The target was uS9c, a protein of the small subunit of the chloroplast ribosome. Its binding site lay mainly across a set of β-strands, with additional residues from loops and a helix. The binder was a helical miniprotein of 78 residues. All structures and binding effects described here were predicted by computation, and none was measured.

Target sequence: MSITPIFGHGVGRRKSAIAQVQIVSGTGRLIINQQSGISYLQENPASILSIQSPLDFLDLQQKYDTIVHVEGGGIIGQAAAIQLGLARALCQMETSYRPLLKQKGYLTRDSREKERRKYGLKKARKAPQYSKR

Starting binder sequence: DEIEEDNKFYLKVADRSYRKAKEILKKAKTEKVRKFAREVIAFAKKGRKQILEHMKKGEPADEIIFYVRKFYYDLKAQ

This is the structural model for those sequences.
């Protein structure tokens, strides 16, 4: 397909499921594994609503398309992985979303175990690795 | 912790992407696709090493696995 600018990206994991999420300009479409989200999930709308709830919370649902590649686990685990990946992608796109998404619980894996370690500093990543190619 | 668990899983995913890219290389019909497949394979190998370095430091490897998977899917779409 044509190259589309990626506004944000993130990875989510739930048990054996991994989801790779990209946010691009669009009209609110959800594409999972090159299928519409509705076709891919084949389940009731709860999974689709769950996946898209971070966008709804931020009132961004109709501004962006969400492109997902997911594998592993079952559909419920995949939906959870996608939701986490989407929330992380939103934080990567705009850092001011992070406190809001964290407060709502979109950045956790449903565990009540909060991070106990002091984060203090995000040790900055070095330059992106693509410079090596 | 969650970072360590994620990174261990990402390592497995990177290995899978590497194997699948090698399968694409074996079946490729054009030199353009073969060249791209070799680049993706090399990137996945480098990504595996970088994930291991992050595991040693306790740092998340999410960005590494994202690009490993992105390049694999770009290759697969050829």
């Amino acid at each position: 397909m044509s190259i589309t600018p990626i506004f944000g990206h993130g990875v989510g994991r739930r048990k054996s499921a991994i989801a790779q999420v990209q946010i691009v300009s669009g009209t609110g479409r959800l594409i999972i594994n090159q299928q519409s989200g509705i076709s891919y999930l084949q389940e009731n709308p709860a999974s689709i609503l769950s996946i898209q709830s971070p966008l709804d919370f931020l009132d961004l649902q109709q501004k962006y398309d969400t492109i997902v590649h997911v594998e592993g686990g079952g559909i419920i685990g995949q939906a959870a992985a996608i939701q986490l990946g989407l929330a992380r992608a939103l934080c990567q796109m705009e850092t001011s979303y992070r406190p809001l998404l964290k407060q709502k619980g979109y950045l956790t894996r449903d565990s009540r175990e909060k991070e106990r370690r002091k984060y203090g500093l995000k040790k900055a990543r070095k330059a992106p690795q693509y410079s090596k190619r | 912790d969650e970072i360590e668990e994620d990174n261990k899983f990402y390592l497995k995913v990177a290995d899978r992407s590497y194997r699948k890219a090698k399968e694409i290389l074996k079946k490729a019909k054009t030199e353009k696709v073969r060249k791209f497949a070799r680049e993706v394979i090399a990137f996945a190998k480098k990504g595996r090493k970088q994930i291991l370095e992050h595991m040693k430091k306790g740092e998340p490897a999410d960005e590494i696995i994202f690009y490993v998977r992105k390049f694999y899917y770009d290759l697969k779409a050829q």

At the start, the binder's first and third helices faced strand residues that included the target's His9, Val11, Ile18, Gln20 and Glu71, while acidic binder residues paired with the target's Arg13, Arg88 and Arg109. Each mutant was made from, and compared with, the best design up to that point, called the working design.

## Mutant 1: position 20

The sequence containing lysine 20 to arginine, in the first helix, was predicted to bind more tightly. Lys20 had only grazed target Glu71, whereas Arg20 formed a salt bridge with it, probably helped by the longer reach of the guanidinium group. Binder Arg69 also gained a hydrogen bond to the backbone of target His69. This mutant became the working design.

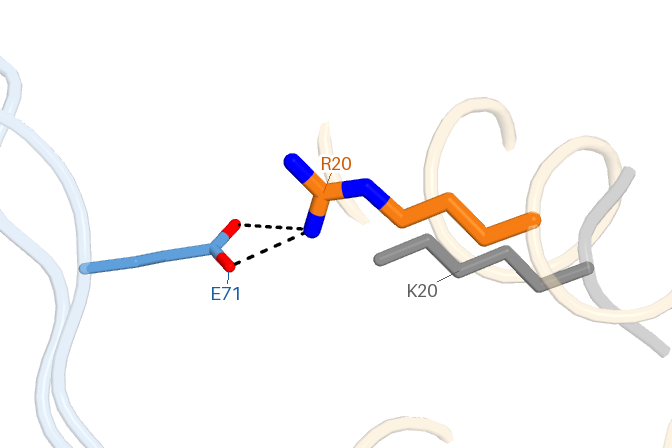
Lysine 20 to arginine near target Glu71, with the old side chain in gray, the new one in orange and target residues in blue. In every panel, a dashed line is a polar contact in that particular model; the text counts only contacts that most of the models share.

## Mutant 2: position 9

Predicted affinity for the phenylalanine 9 to alanine mutant went down. From the first helix, Phe9 had rested against target Arg13, Ser16 and Ile18, but Ala9 reached only Arg13. New contacts from binder Phe66 and Arg69 to target Gln20 apparently did not make up for the missing ring in this background, and the substitution was set aside.

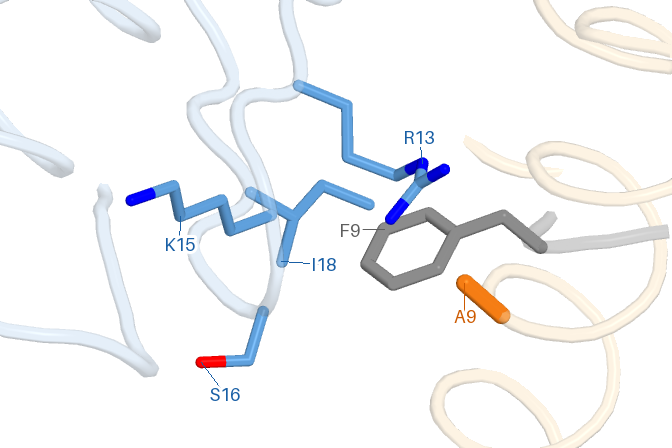
Phenylalanine 9 to alanine, with target Arg13, Ser16 and Ile18.

## Mutant 3: position 67

Tyrosine 67 to methionine, in the third helix, was a probable impairment to binding. Tyr67 had lain against target His9, while Met67 made no lasting contact. An aromatic ring may suit this position better than a flexible chain, and tyrosine was kept.

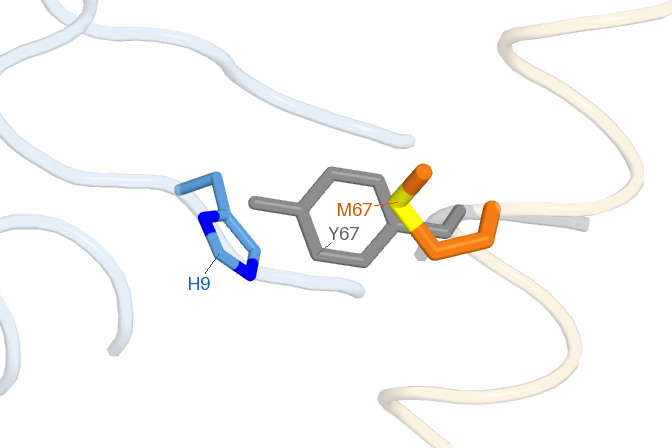
Tyrosine 67 to methionine beside target His9.

## Mutant 4: position 70

According to the structural model, lysine 70 to arginine, in the third helix, decreased binding. Arg70 kept the contact with target Ile6 but traded a backbone hydrogen bond with Gln20 for a hydrogen bond to Gln22. The salt bridge from binder Glu2 to target Arg109 was lost, as was the contact of binder Tyr67 with target His9. Preserving the charge was seemingly not enough, and lysine stayed.

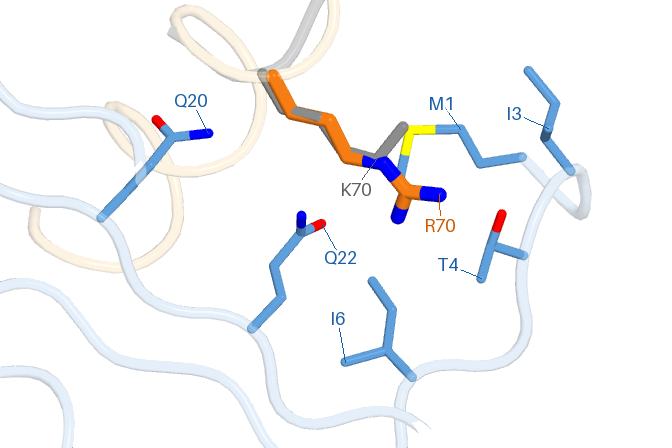
Lysine 70 to arginine, with target Ile6, Gln20 and Gln22.

## Mutant 5: position 13

The valine 13 to lysine mutant had about the same predicted affinity as the working design. Lys13, in the first helix, retained valine's contact with target Ile18 and added a salt bridge to Glu71. Binder Phe66 and Arg69 gained contacts with target Gln20, but Ile65 lost target Val11, and Arg69 lost its bond to the target backbone. These changes may have cancelled out, and valine was retained.

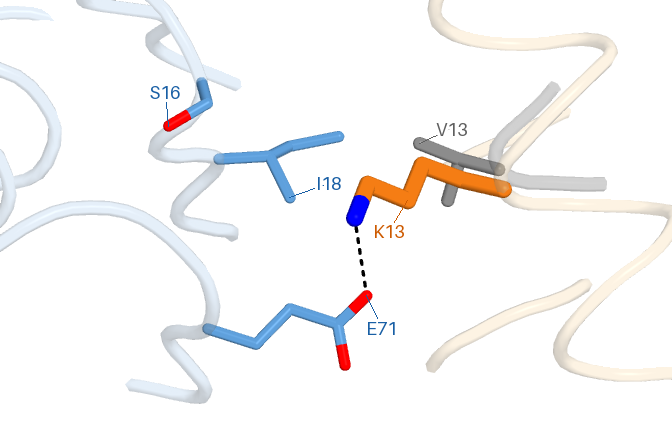
Valine 13 to lysine, with target Ile18 and Glu71.

## Mutant 6: position 5

With glutamate 5 to isoleucine, in the first helix, the binder's predicted hold loosened greatly. Glu5 had only brushed target Arg13, yet the mutant could not be placed reliably on the target. Negative charge near this basic region may have mattered more than the slight contact suggested. The substitution was dropped.

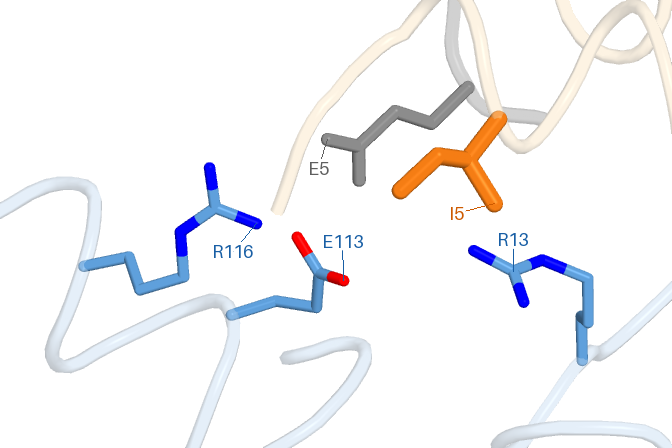
Glutamate 5 to isoleucine, overlaid on the earlier design's pose, with target Arg13, Glu113 and Arg116.

## Mutant 7: positions 9 and 67

The sequence containing phenylalanine 9 to alanine and tyrosine 67 to tryptophan was predicted to bind more tightly. Ala9 again touched only target Arg13. Trp67 lightly touched target Ile6 and His9, where tyrosine had sat firmly against His9, and binder Lys70 gained contact with target Gln22. Because Ala9 alone had been unfavorable, the gain presumably depended on tryptophan, although its sparse contacts did not explain why. Both substitutions entered the working design.

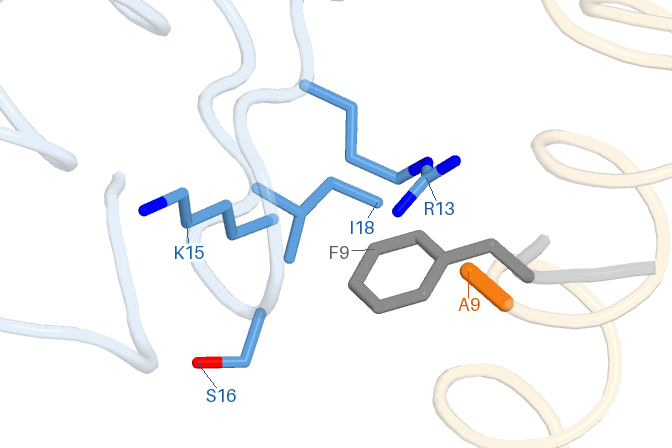
Phenylalanine 9 to alanine in the double mutant, with target Arg13, Ser16 and Ile18.

## Mutant 8: positions 56 and 70

Predicted affinity for the mutant combining lysine 56 to leucine with lysine 70 to arginine fell sharply. Position 56, in the second helix, had no stable target contact with either residue. Arg70 hydrogen-bonded to target Gln22 but lost lysine's packing against Ile6 and Gln22. The binder shifted, and its Arg69 gained a salt bridge to target Glu71. Mutant 4 made Arg70 a plausible contributor, but an effect of Leu56 could not be excluded. Neither was kept.

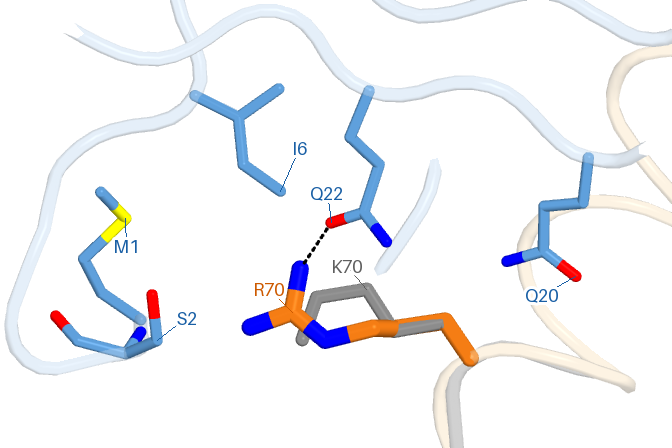
Lysine 70 to arginine, with the old binder overlaid on the new pose near target Ile6, Gln20 and Gln22.

## Mutant 9: position 70

Lysine 70 to valine was a probable large impairment. The short, branched side chain lost target Ile6 and only skimmed Gln20 and Gln22, suggesting that it lacked the necessary reach. The binder moved on the target, and the mutant was rejected despite new contacts from binder Asp6 to target Arg13 and from binder Arg69 to target Glu71.

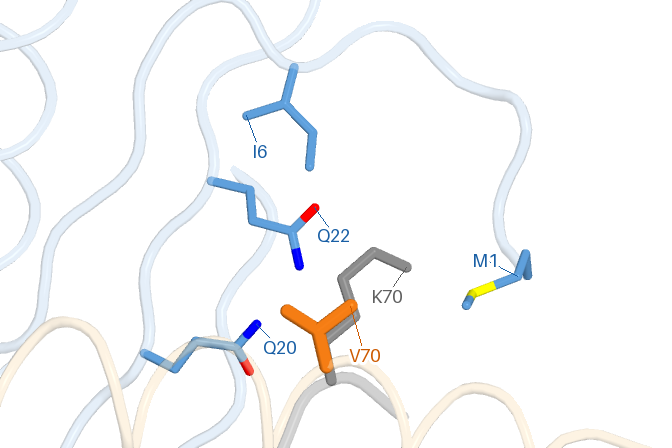
Lysine 70 to valine, with target Ile6, Gln20 and Gln22.

## Mutant 10: position 74

In the model, aspartate 74 to isoleucine, in the third helix, greatly decreased binding. Asp74 had made no persistent contact with the target, yet no dependable binding position emerged for the mutant. The contacts offered no explanation, and aspartate was kept.

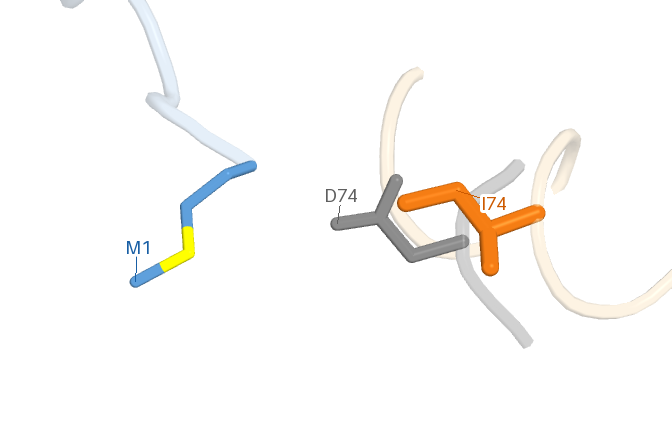
Aspartate 74 to isoleucine, with target Met1.

## Mutant 11: position 70

The lysine 70 to histidine mutant had a lower predicted affinity than the working design. His70 made only glancing contacts with target Ile6, Gln20 and Gln22. Together with the arginine and valine results, this suggested that the long, slender lysine chain fitted best against Ile6 and Gln22, and it was retained.

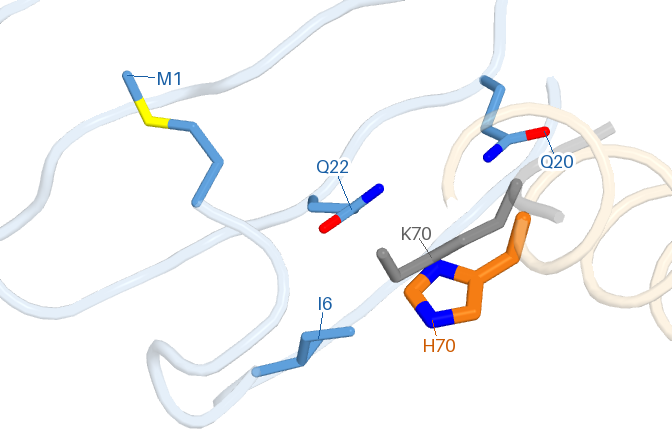
Lysine 70 to histidine, with target Ile6, Gln20 and Gln22.

## Mutant 12: positions 5 and 73

With glutamate 5 to tyrosine and tyrosine 73 to leucine, the predicted hold loosened greatly, and the binder's placement became uncertain. The pair removed both the charge near target Arg13 and the third-helix ring that had leaned on target His69. The result agreed with the earlier sensitivity of position 5, but the two effects could not be separated. Both substitutions were discarded.

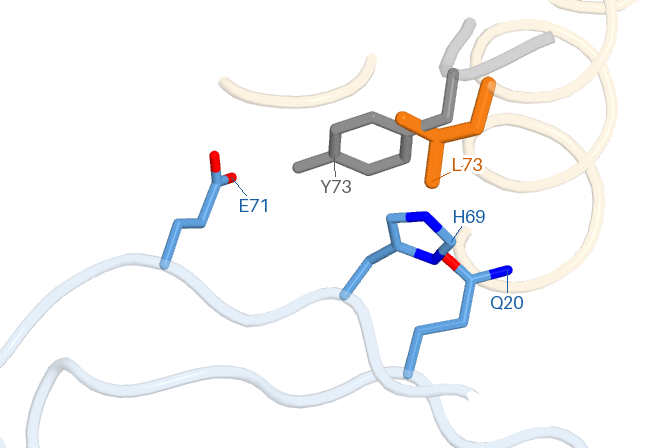
Tyrosine 73 to leucine, with target Gln20, His69 and Glu71.

## Mutant 13: positions 1 and 66

The sequence containing aspartate 1 to glutamate and phenylalanine 66 to isoleucine was predicted to bind far more loosely, with no trustworthy arrangement of the complex. Asp1, at the binder's terminus, had no regular target contact, whereas Phe66, in the third helix, had covered target His9, Val11, Gln20 and Gln22. Loss of that broad ring was a plausible cause but was not tested alone. Neither substitution was kept.

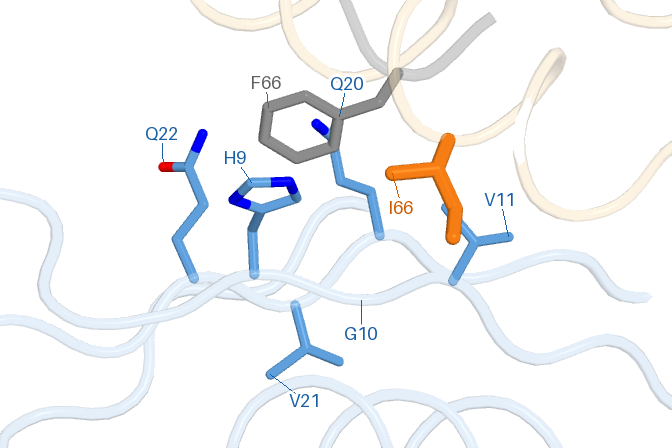
Phenylalanine 66 to isoleucine, with target His9, Val11, Gln20 and Gln22.

## Mutant 14: positions 3 and 66

Predicted affinity for the mutant combining isoleucine 3 to lysine with phenylalanine 66 to leucine dropped steeply, and its position on the target was unresolved. Ile3, in the first helix, had not engaged the target consistently. Leucine, like isoleucine, may have been unable to replace a flat ring across the strands, although the accompanying substitution again prevented firm attribution. The working design was unchanged.

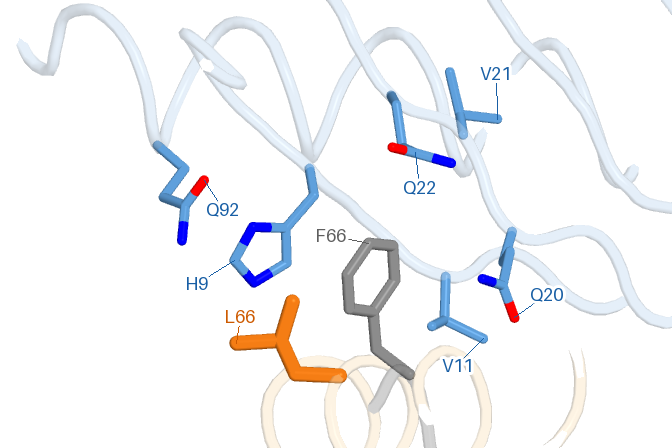
Phenylalanine 66 to leucine, overlaid on the earlier design's pose, with target His9, Val11, Gln20 and Gln22.

## Mutant 15: position 58

Glycine 58 to glutamine, in the loop before the third helix, was a probable impairment. Neither residue contacted the target stably, but the salt bridge from binder Glu2 to target Arg109 disappeared. Glycine permits backbone angles that other residues resist, so the effect may have been indirect. Glycine was kept.

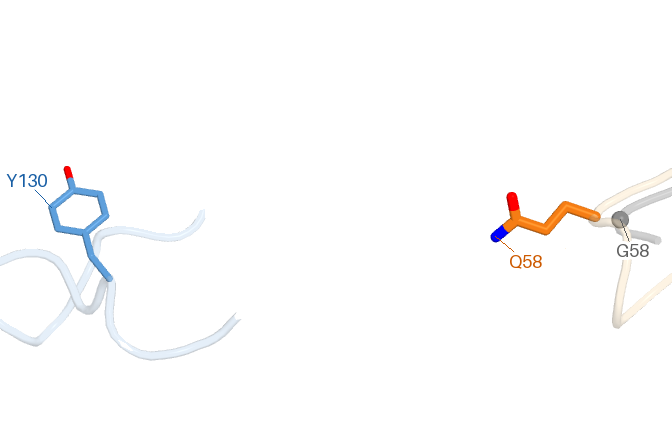
Glycine 58 to glutamine, with target Tyr130.

## Mutant 16: position 69

According to the structural model, arginine 69 to methionine, in the third helix, greatly increased binding. Met69 gave up the hydrogen bond to the backbone of target His69, kept the contacts with Ile18 and Gln20, and added one with Glu71. Binder Tyr73 now touched and hydrogen-bonded to target Glu71, while Ala9 switched from target Arg13 to Ile18. A flexible, uncharged chain probably sat better beside the hydrophobic Ile18 and left room for Tyr73. The substitution was adopted.

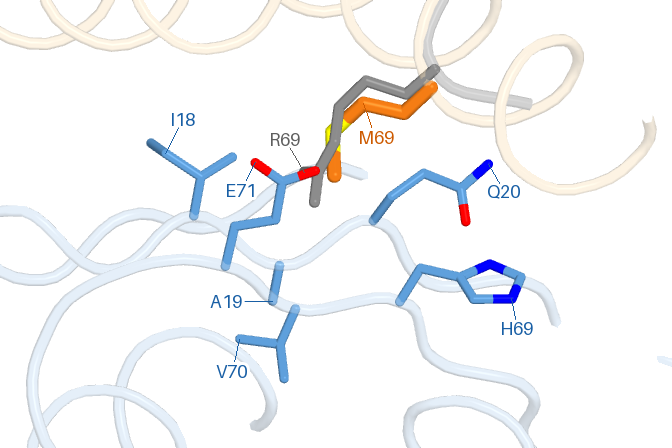
Arginine 69 to methionine, with target Ile18, Gln20, His69 and Glu71.

## Final design and target preferences

Mutant 16 was the best design overall, with a confidently modelled interface and far stronger predicted binding than the start. It carried Ala9, Arg20, Trp67 and Met69.

Final binder sequence: DEIEEDNKAYLKVADRSYRRAKEILKKAKTEKVRKFAREVIAFAKKGRKQILEHMKKGEPADEIIFWVMKFYYDLKAQ

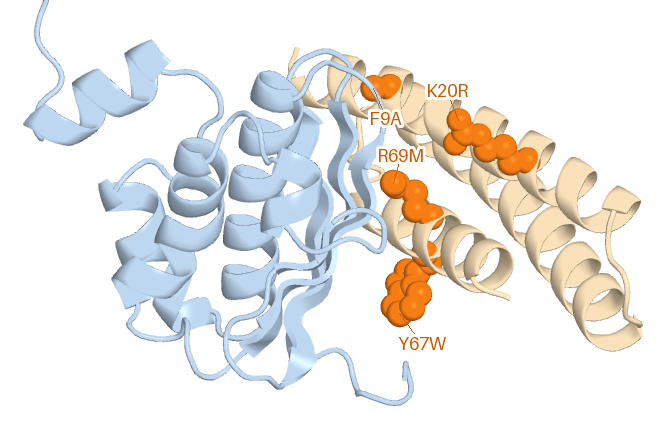
The final complex, with the target in pale blue, the binder in pale orange and side chains that differ from the start as orange spheres.

The predictions favored a largely nonpolar center over the target's strands. Binder Phe66 spanned target His9, Val11, Gln20 and Gln22, while Met69, Ala9, Tyr10, Val13 and Ile65 covered the patch around target Val11 and Ile18. Position 70 favored lysine against target Ile6 and Gln22, and position 67 appeared to prefer an aromatic residue. Ala9 was favorable only in combination with Trp67.

Around this center, the models favored complementary polar groups. Binder Arg16, Arg20 and Tyr73 engaged target Glu71, although an extra lysine at binder position 13 brought no clear benefit. Binder Glu2, Asp6 and Asp62 met the target's arginines, and Glu63 hydrogen-bonded to target His9.

The predictions argued against replacing Lys70 or Gly58, against hydrophobic residues in place of Glu5 or Asp74 and, less conclusively, against aliphatic residues in place of Phe66 or Tyr73. Several of these positions had little or no target contact, so distance from the contacts did not make a substitution safe.